Redesigning an antibody against an archaeal heavy-metal-associated protein

The target is a heavy-metal-associated domain-containing protein from Archaea: MVDRTYTMHIGGMTCDGCSGRVSSVLLSTPGIIEAKISHNSNSGVIVAHESFSSREIIKIIQSTGYEANEK

The starting antibody Fv, numbered sequentially along its heavy (H:) and light (L:) chains: VH: QVQLVQSGGGVVQPRRSLRLSCAASGFTISDDGMHWVRQAPGKGLEWVAVIYVGIGLIYYADSVKGRFTVSRDNSKNTLYLQMNSLRAEDTSVYYCARNEYDPEIGGFTFQDFATWGQGTLVTVSS VL: QPVLTQPPSASGSPGQRVTISCSGSSSKFRYLFVNWYQQLPGTAPKLLIYSNDKRPSGVPDRFSGSKSGTSASLAISGLQSEDEAVYYCAAYVPSSNSSVVFGGGTKLTVL

Predicted complex (target, then binder):
Amino acid sequence: MVDRTYTMHIGGMTCDGCSGRVSSVLLSTPGIIEAKISHNSNSGVIVAHESFSSREIIKIIQSTGYEANEK
Amino acid sequence: QVQLVQSGGGVVQPRRSLRLSCAASGFTISDDGMHWVRQAPGKGLEWVAVIYVGIGLIYYADSVKGRFTVSRDNSKNTLYLQMNSLRAEDTSVYYCARNEYDPEIGGFTFQDFATWGQGTLVTVSS
Amino acid sequence: QPVLTQPPSASGSPGQRVTISCSGSSSKFRYLFVNWYQQLPGTAPKLLIYSNDKRPSGVPDRFSGSKSGTSASLAISGLQSEDEAVYYCAAYVPSSNSSVVFGGGTKLTVL
């Protein structure tokens, strides 16, 4: 099983609750393996199954109400 | 009218095989996550396996890995569990359960196991 | 292997409030959604709470969920005799071979 690592800029997170919710939504998504989200650095590191594209991960993050783009 | 109707259970001797079926109606299982969950008599729920066909993922519990295989037949809208090398500890009621993929939102809903089959008893007895 | 731990039993009288706990064995549970399932005798489980604290359509608002850190809780207010069932917490645990973990179940008796 080949995993891919994505590094994302995530804008608009202001607290631990914000980054925690982004983490929970990602980690509840089948095929996402790890998600480390930081509001302090406006970023996230996501490990996902090879079938995922960066565009799909961006859409998941955007569904939580935050800006996202690949670094 | 969303339903999962199960069949294929019974009494078998150890080391034998059975295939369970879970037929879906009122929805198409083509993108859903379809799970198997079992419950030994008088015991709790134990997750067994899942197939997420749209993203090419199949996962198994360690207790069944290498012995059980999940598959589906889209033309019959049916999920299968092939159980090989059965052991006494596999005796359980087996449920199928659904994680809905919602194409409107482009993802799975978080209402995991909102739909369950009625359960099928498998008894492995010498 | 991560574990969700529940008390094996709980009880309450009609009209009272009861809570059922669910404790995660690993810090990874801090960020995982917890679901709750009700299993009436002789029936398949039913989804009661999802995403820690949300109710599916058709579940009465006297059922509520919460989560703090690695611990989750199900609360049932206005306890009724038909609430006598086994209650399970569960979580989807992502990994390279993802799994679902159920708690051991809590048998609720209405006295």

All structures and binding outcomes here come from computation, and none has been measured.

1. Problem: With the starting design as the reference, what does L:Y92I do? This CDR-L3 tyrosine rests against the target's S28. Solution: Predicted affinity falls sharply. Isoleucine only grazes target L27, while nearby L:P94 trades target I33 for S28. The shorter side chain probably cannot replace the ring in this setting.

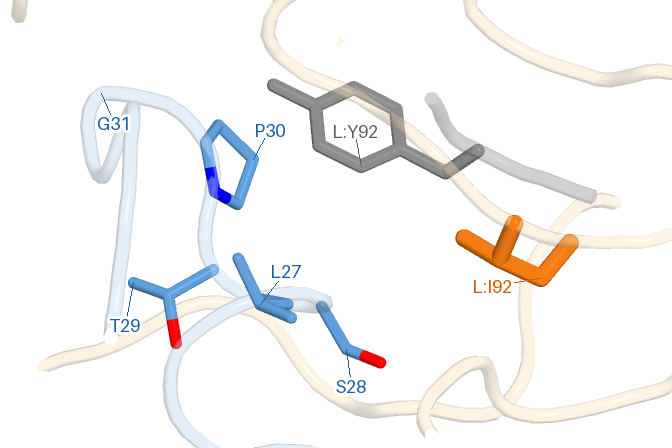
L:Y92I beside target L27, S28 and P30, with the old side chain gray, the new one orange and the target's residues blue. Each close-up shows one of several predicted models, with close polar atoms joined by dashes; the text goes by what most predictions agree on, which may be fewer bonds.

2. Problem: In CDR-H2, H:Y52 lies against the target's P30. How does H:Y52D fare? Solution: It ranks far worse, and no reliable pose emerges. Aromatic rings stack well on proline, and a small, charged aspartate likely offers no equivalent surface.

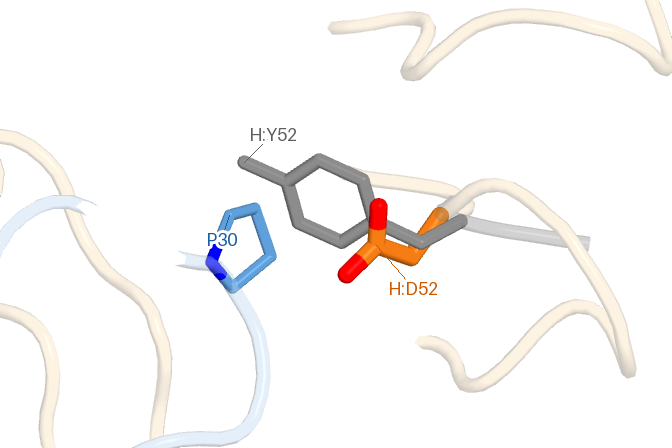
H:Y52D overlaid on the reference pose, near target P30.

3. Problem: What happens with L:S95A, at a CDR-L3 serine that just brushes the target's I33? Solution: Computed binding drops steeply, and the antibody's placement becomes uncertain. So faint a contact does not explain the loss, though the hydroxyl may help shape the loop.

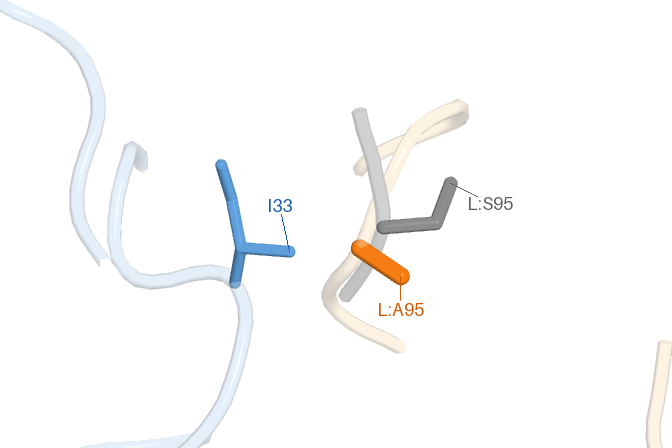
L:S95A near target I33.

4. Problem: How does L:S95D, which puts a charge at that same light touch on target I33, compare? Solution: It too ranks far worse. Aspartate still grazes I33, so the contacts offer no explanation. With alanine also disfavored, the loop may depend on serine's particular mix of small size and neutral polarity.

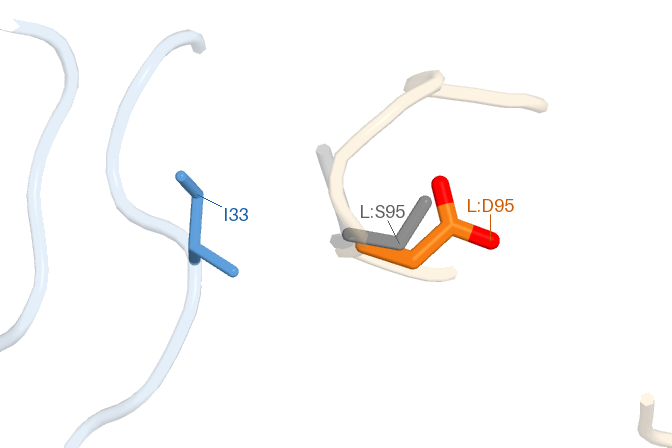
L:S95D near target I33.

5. Problem: H:Y52S replaces the ring on target P30 with a small, uncharged side chain. What follows? Solution: The change is predicted to weaken binding greatly, and leaves no dependable pose. Serine and aspartate fare alike, which points to the missing ring more than to charge.

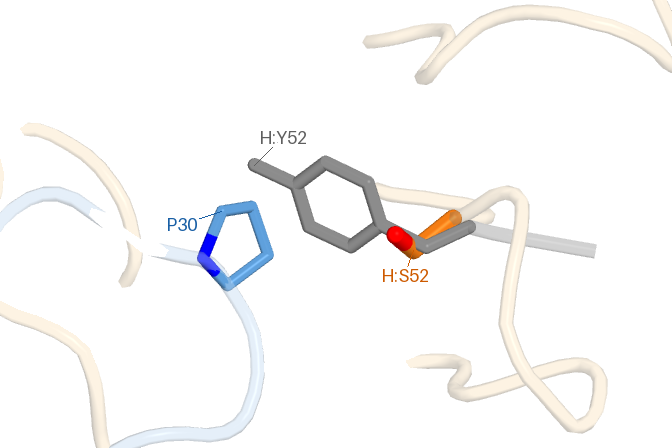
H:Y52S overlaid on the reference pose, near target P30.

6. Problem: L:P94 in CDR-L3 nestles against the target's L27 and I33. What is the effect of L:P94T? Solution: Predicted affinity falls a long way, with the pose left in doubt. Proline supplies a nonpolar surface and restrains the backbone, and the more polar, flexible threonine may compromise both.

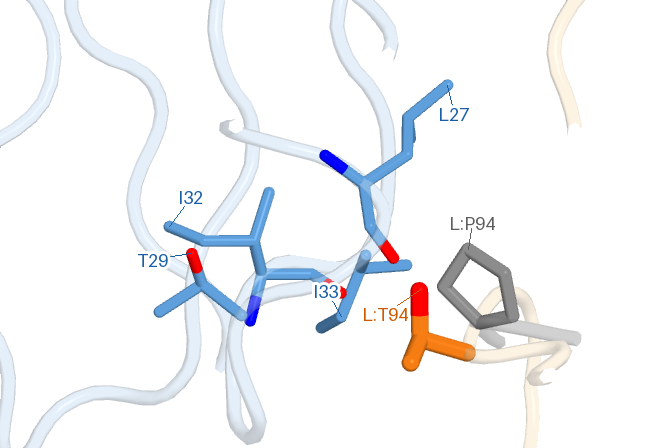
L:P94T overlaid on the reference pose, near target L27, T29, I32 and I33.

7. Problem: What does L:L32F do to the CDR-L1 leucine that meets the target's L27? Solution: The design ranks far worse, and its position on the target is unresolved. Phenylalanine is also hydrophobic, so its bulk or shape is the likely obstacle.

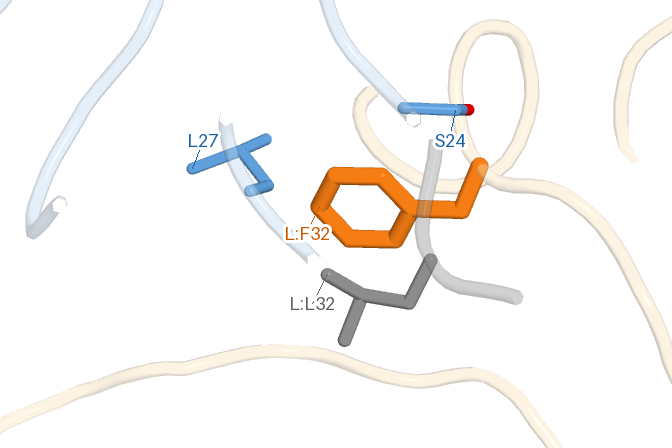
L:L32F near target S24 and L27.

8. Problem: And L:L32V, which shortens the same leucine facing target L27? Solution: Computed binding goes up, and this design becomes the reference. Valine keeps the L27 contact, and L:Y31 now joins it there. L:F33 gains a backbone hydrogen bond to target S28, and L:Y92 hydrogen-bonds to the backbone of target G31. A smaller side chain seems to let its neighbors settle closer, consistent with the result for phenylalanine.

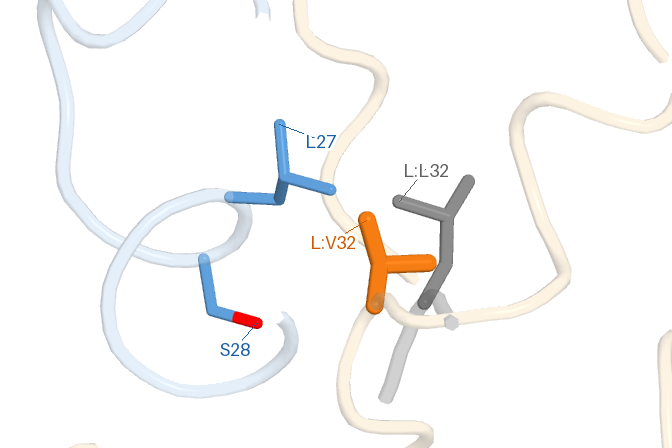
L:L32V near target L27 and S28.

9. Problem: H:F110 in CDR-H3 covers V25 and S28 on a target helix. How does H:F110L compare with the new reference? Solution: Predicted affinity falls. Leucine makes no consistent contact with the target, presumably because it lacks the ring's reach.

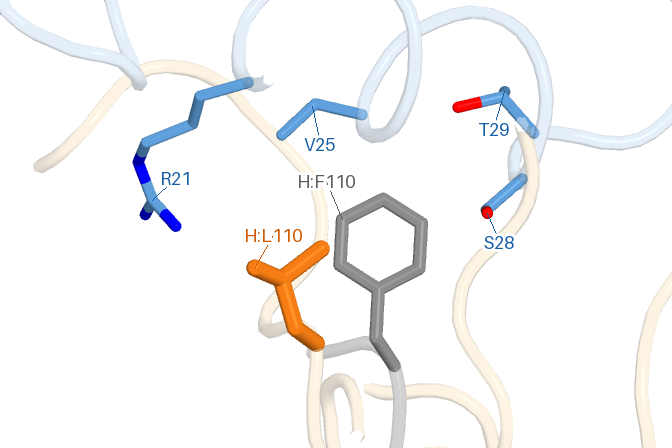
H:F110L near target R21, V25, S28 and T29.

10. Problem: What comes of L:F33I? This CDR-L1 phenylalanine spans the target's S24, V25 and S28, with a backbone hydrogen bond to S28. Solution: Computed binding goes down sharply. Isoleucine retains only the packing against S28. L:Y31 and L:V32 both lose target L27, and H:I55 loses its backbone hydrogen bond to target S51. The broad ring appears to seat both chains on the target.

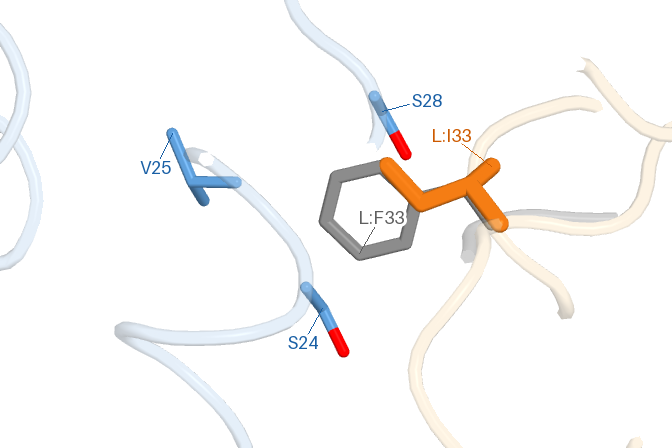
L:F33I near target S24, V25 and S28.

11. Problem: In CDR-H2, H:L57 leans on the target's histidine H49. What does H:L57H bring? Solution: It ranks far worse. The antibody adopts a different pose, in which the new histidine lies against target S51, F52 and S53 and hydrogen-bonds to the backbone of both serines. These contacts evidently do not make up for leaving the earlier arrangement, which may suit a nonpolar side chain here.

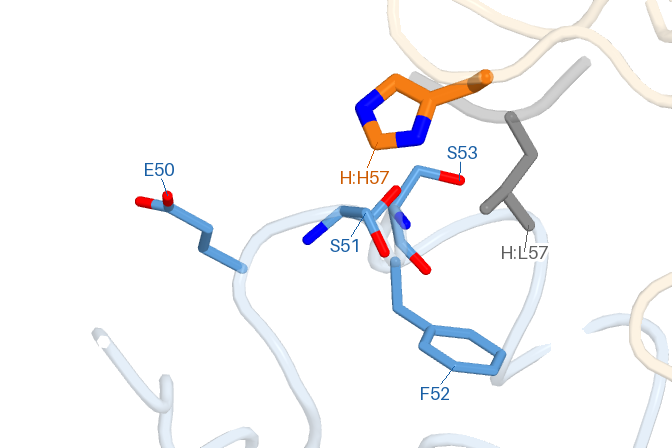
H:L57H near target E50, S51, F52 and S53, with the reference antibody overlaid on the new pose.

12. Problem: L:S96 in CDR-L3 only skims the target's I33. What happens with L:S96R? Solution: The change is predicted to strengthen binding, and joins L:L32V in the reference. Arginine lies against target M1 and I33 and forms a salt bridge with D3. Its length probably serves twice, laying carbon atoms over nonpolar surface while carrying a positive charge to an acid beyond serine's reach.

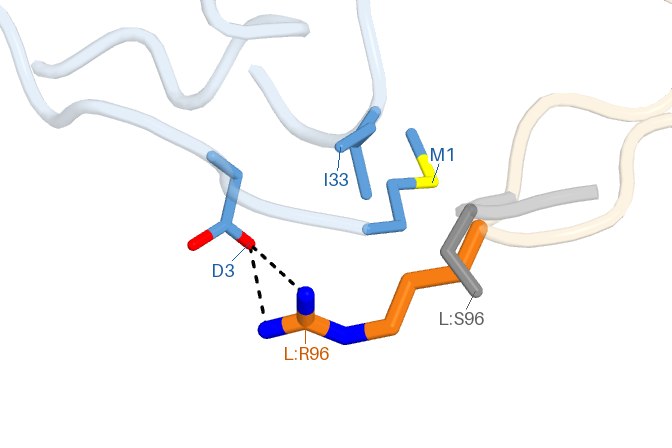
L:S96R near target M1, D3 and I33.

13. Problem: How does H:L57V, a shortening of the leucine on target H49, perform? Solution: Predicted affinity is about the same, so the reference keeps leucine. Valine still rests on H49, suggesting that either aliphatic side chain can make this contact.

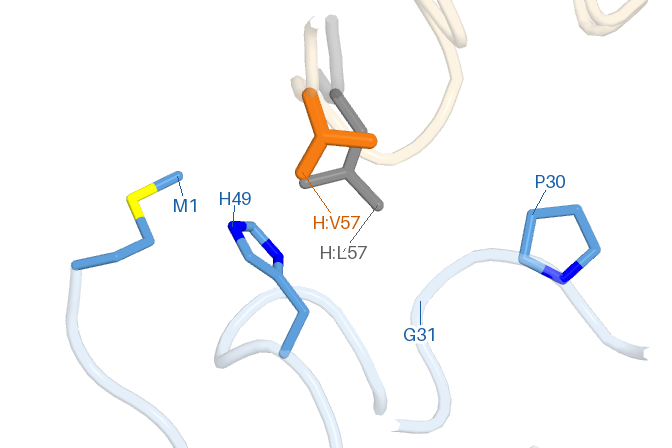
H:L57V near target P30, G31 and H49.

14. Problem: What does L:Y92I do now that L:L32V and L:S96R are in place? The tyrosine still sits against target S28. Solution: This time the design ranks better and becomes the reference. Isoleucine lightly touches target L27, S28 and P30, while L:R96 loses target M1. These contacts do not account for the gain. The same change ranked far worse in design 1, so its value appears to depend on one or both of the intervening changes, perhaps through how the light-chain loops sit.

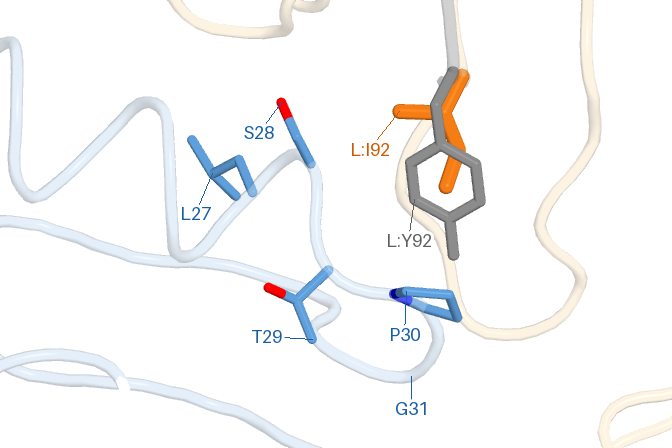
L:Y92I near target L27, S28, P30 and G31.

15. Problem: What is the effect of H:L57R, which swaps the leucine on target H49 for a long, charged side chain? Solution: Computed binding goes down, and the reference stands. Arginine both touches and hydrogen-bonds to H49, and L:I92 settles against target S28 and P30, but H:I55 loses its hold on P30. That loss, or the cost of shielding a charge from water, may outweigh the new bond. Of the residues tried here, the nonpolar ones do best.

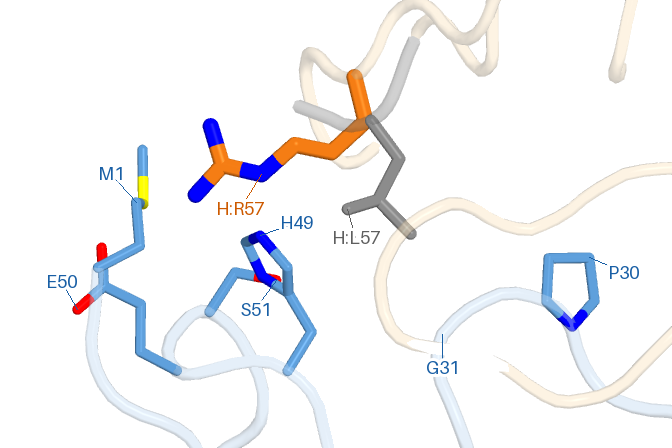
H:L57R near target P30, H49, E50 and S51.

The best overall is design 14, with L:L32V+L:Y92I+L:S96R. It ranks far better than the start, and its interface is predicted with confidence.

Its sequence is: VH: QVQLVQSGGGVVQPRRSLRLSCAASGFTISDDGMHWVRQAPGKGLEWVAVIYVGIGLIYYADSVKGRFTVSRDNSKNTLYLQMNSLRAEDTSVYYCARNEYDPEIGGFTFQDFATWGQGTLVTVSS VL: QPVLTQPPSASGSPGQRVTISCSGSSSKFRYVFVNWYQQLPGTAPKLLIYSNDKRPSGVPDRFSGSKSGTSASLAISGLQSEDEAVYYCAAIVPSRNSSVVFGGGTKLTVL

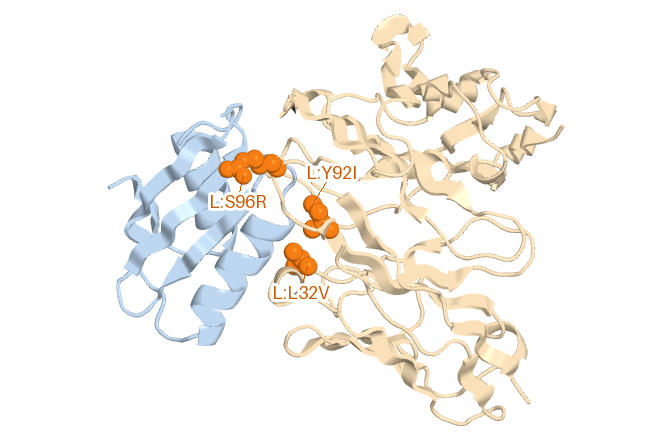
The final complex, with the target pale blue, the antibody pale orange and the side chains that differ from the start as orange spheres.

What does this target want from a binder? The predictions favor broad aromatic cover for its helix around S24, V25 and S28, supplied by L:F33 and H:F110, with L:Y31 extending along G20, S23 and L27. They also favor keeping the ring of H:Y52 on target P30, where H:I55 and H:F108 contribute too. Target L27 suits compact nonpolar partners, namely L:V32 and L:P94, and target H49 suits leucine or valine at H:57. A long, positive side chain at L:96 can pair with target D3 while covering I33.

The predictions argue against replacing those tested rings with smaller side chains, adding bulk at L:32, or putting histidine or arginine at H:57, even though both form new hydrogen bonds. They favor leaving L:P94 and L:S95 alone, however little the serine touches. Isoleucine at L:92 is favored only in the design already carrying L:L32V+L:S96R, so a change is worth judging again once its neighbors have changed.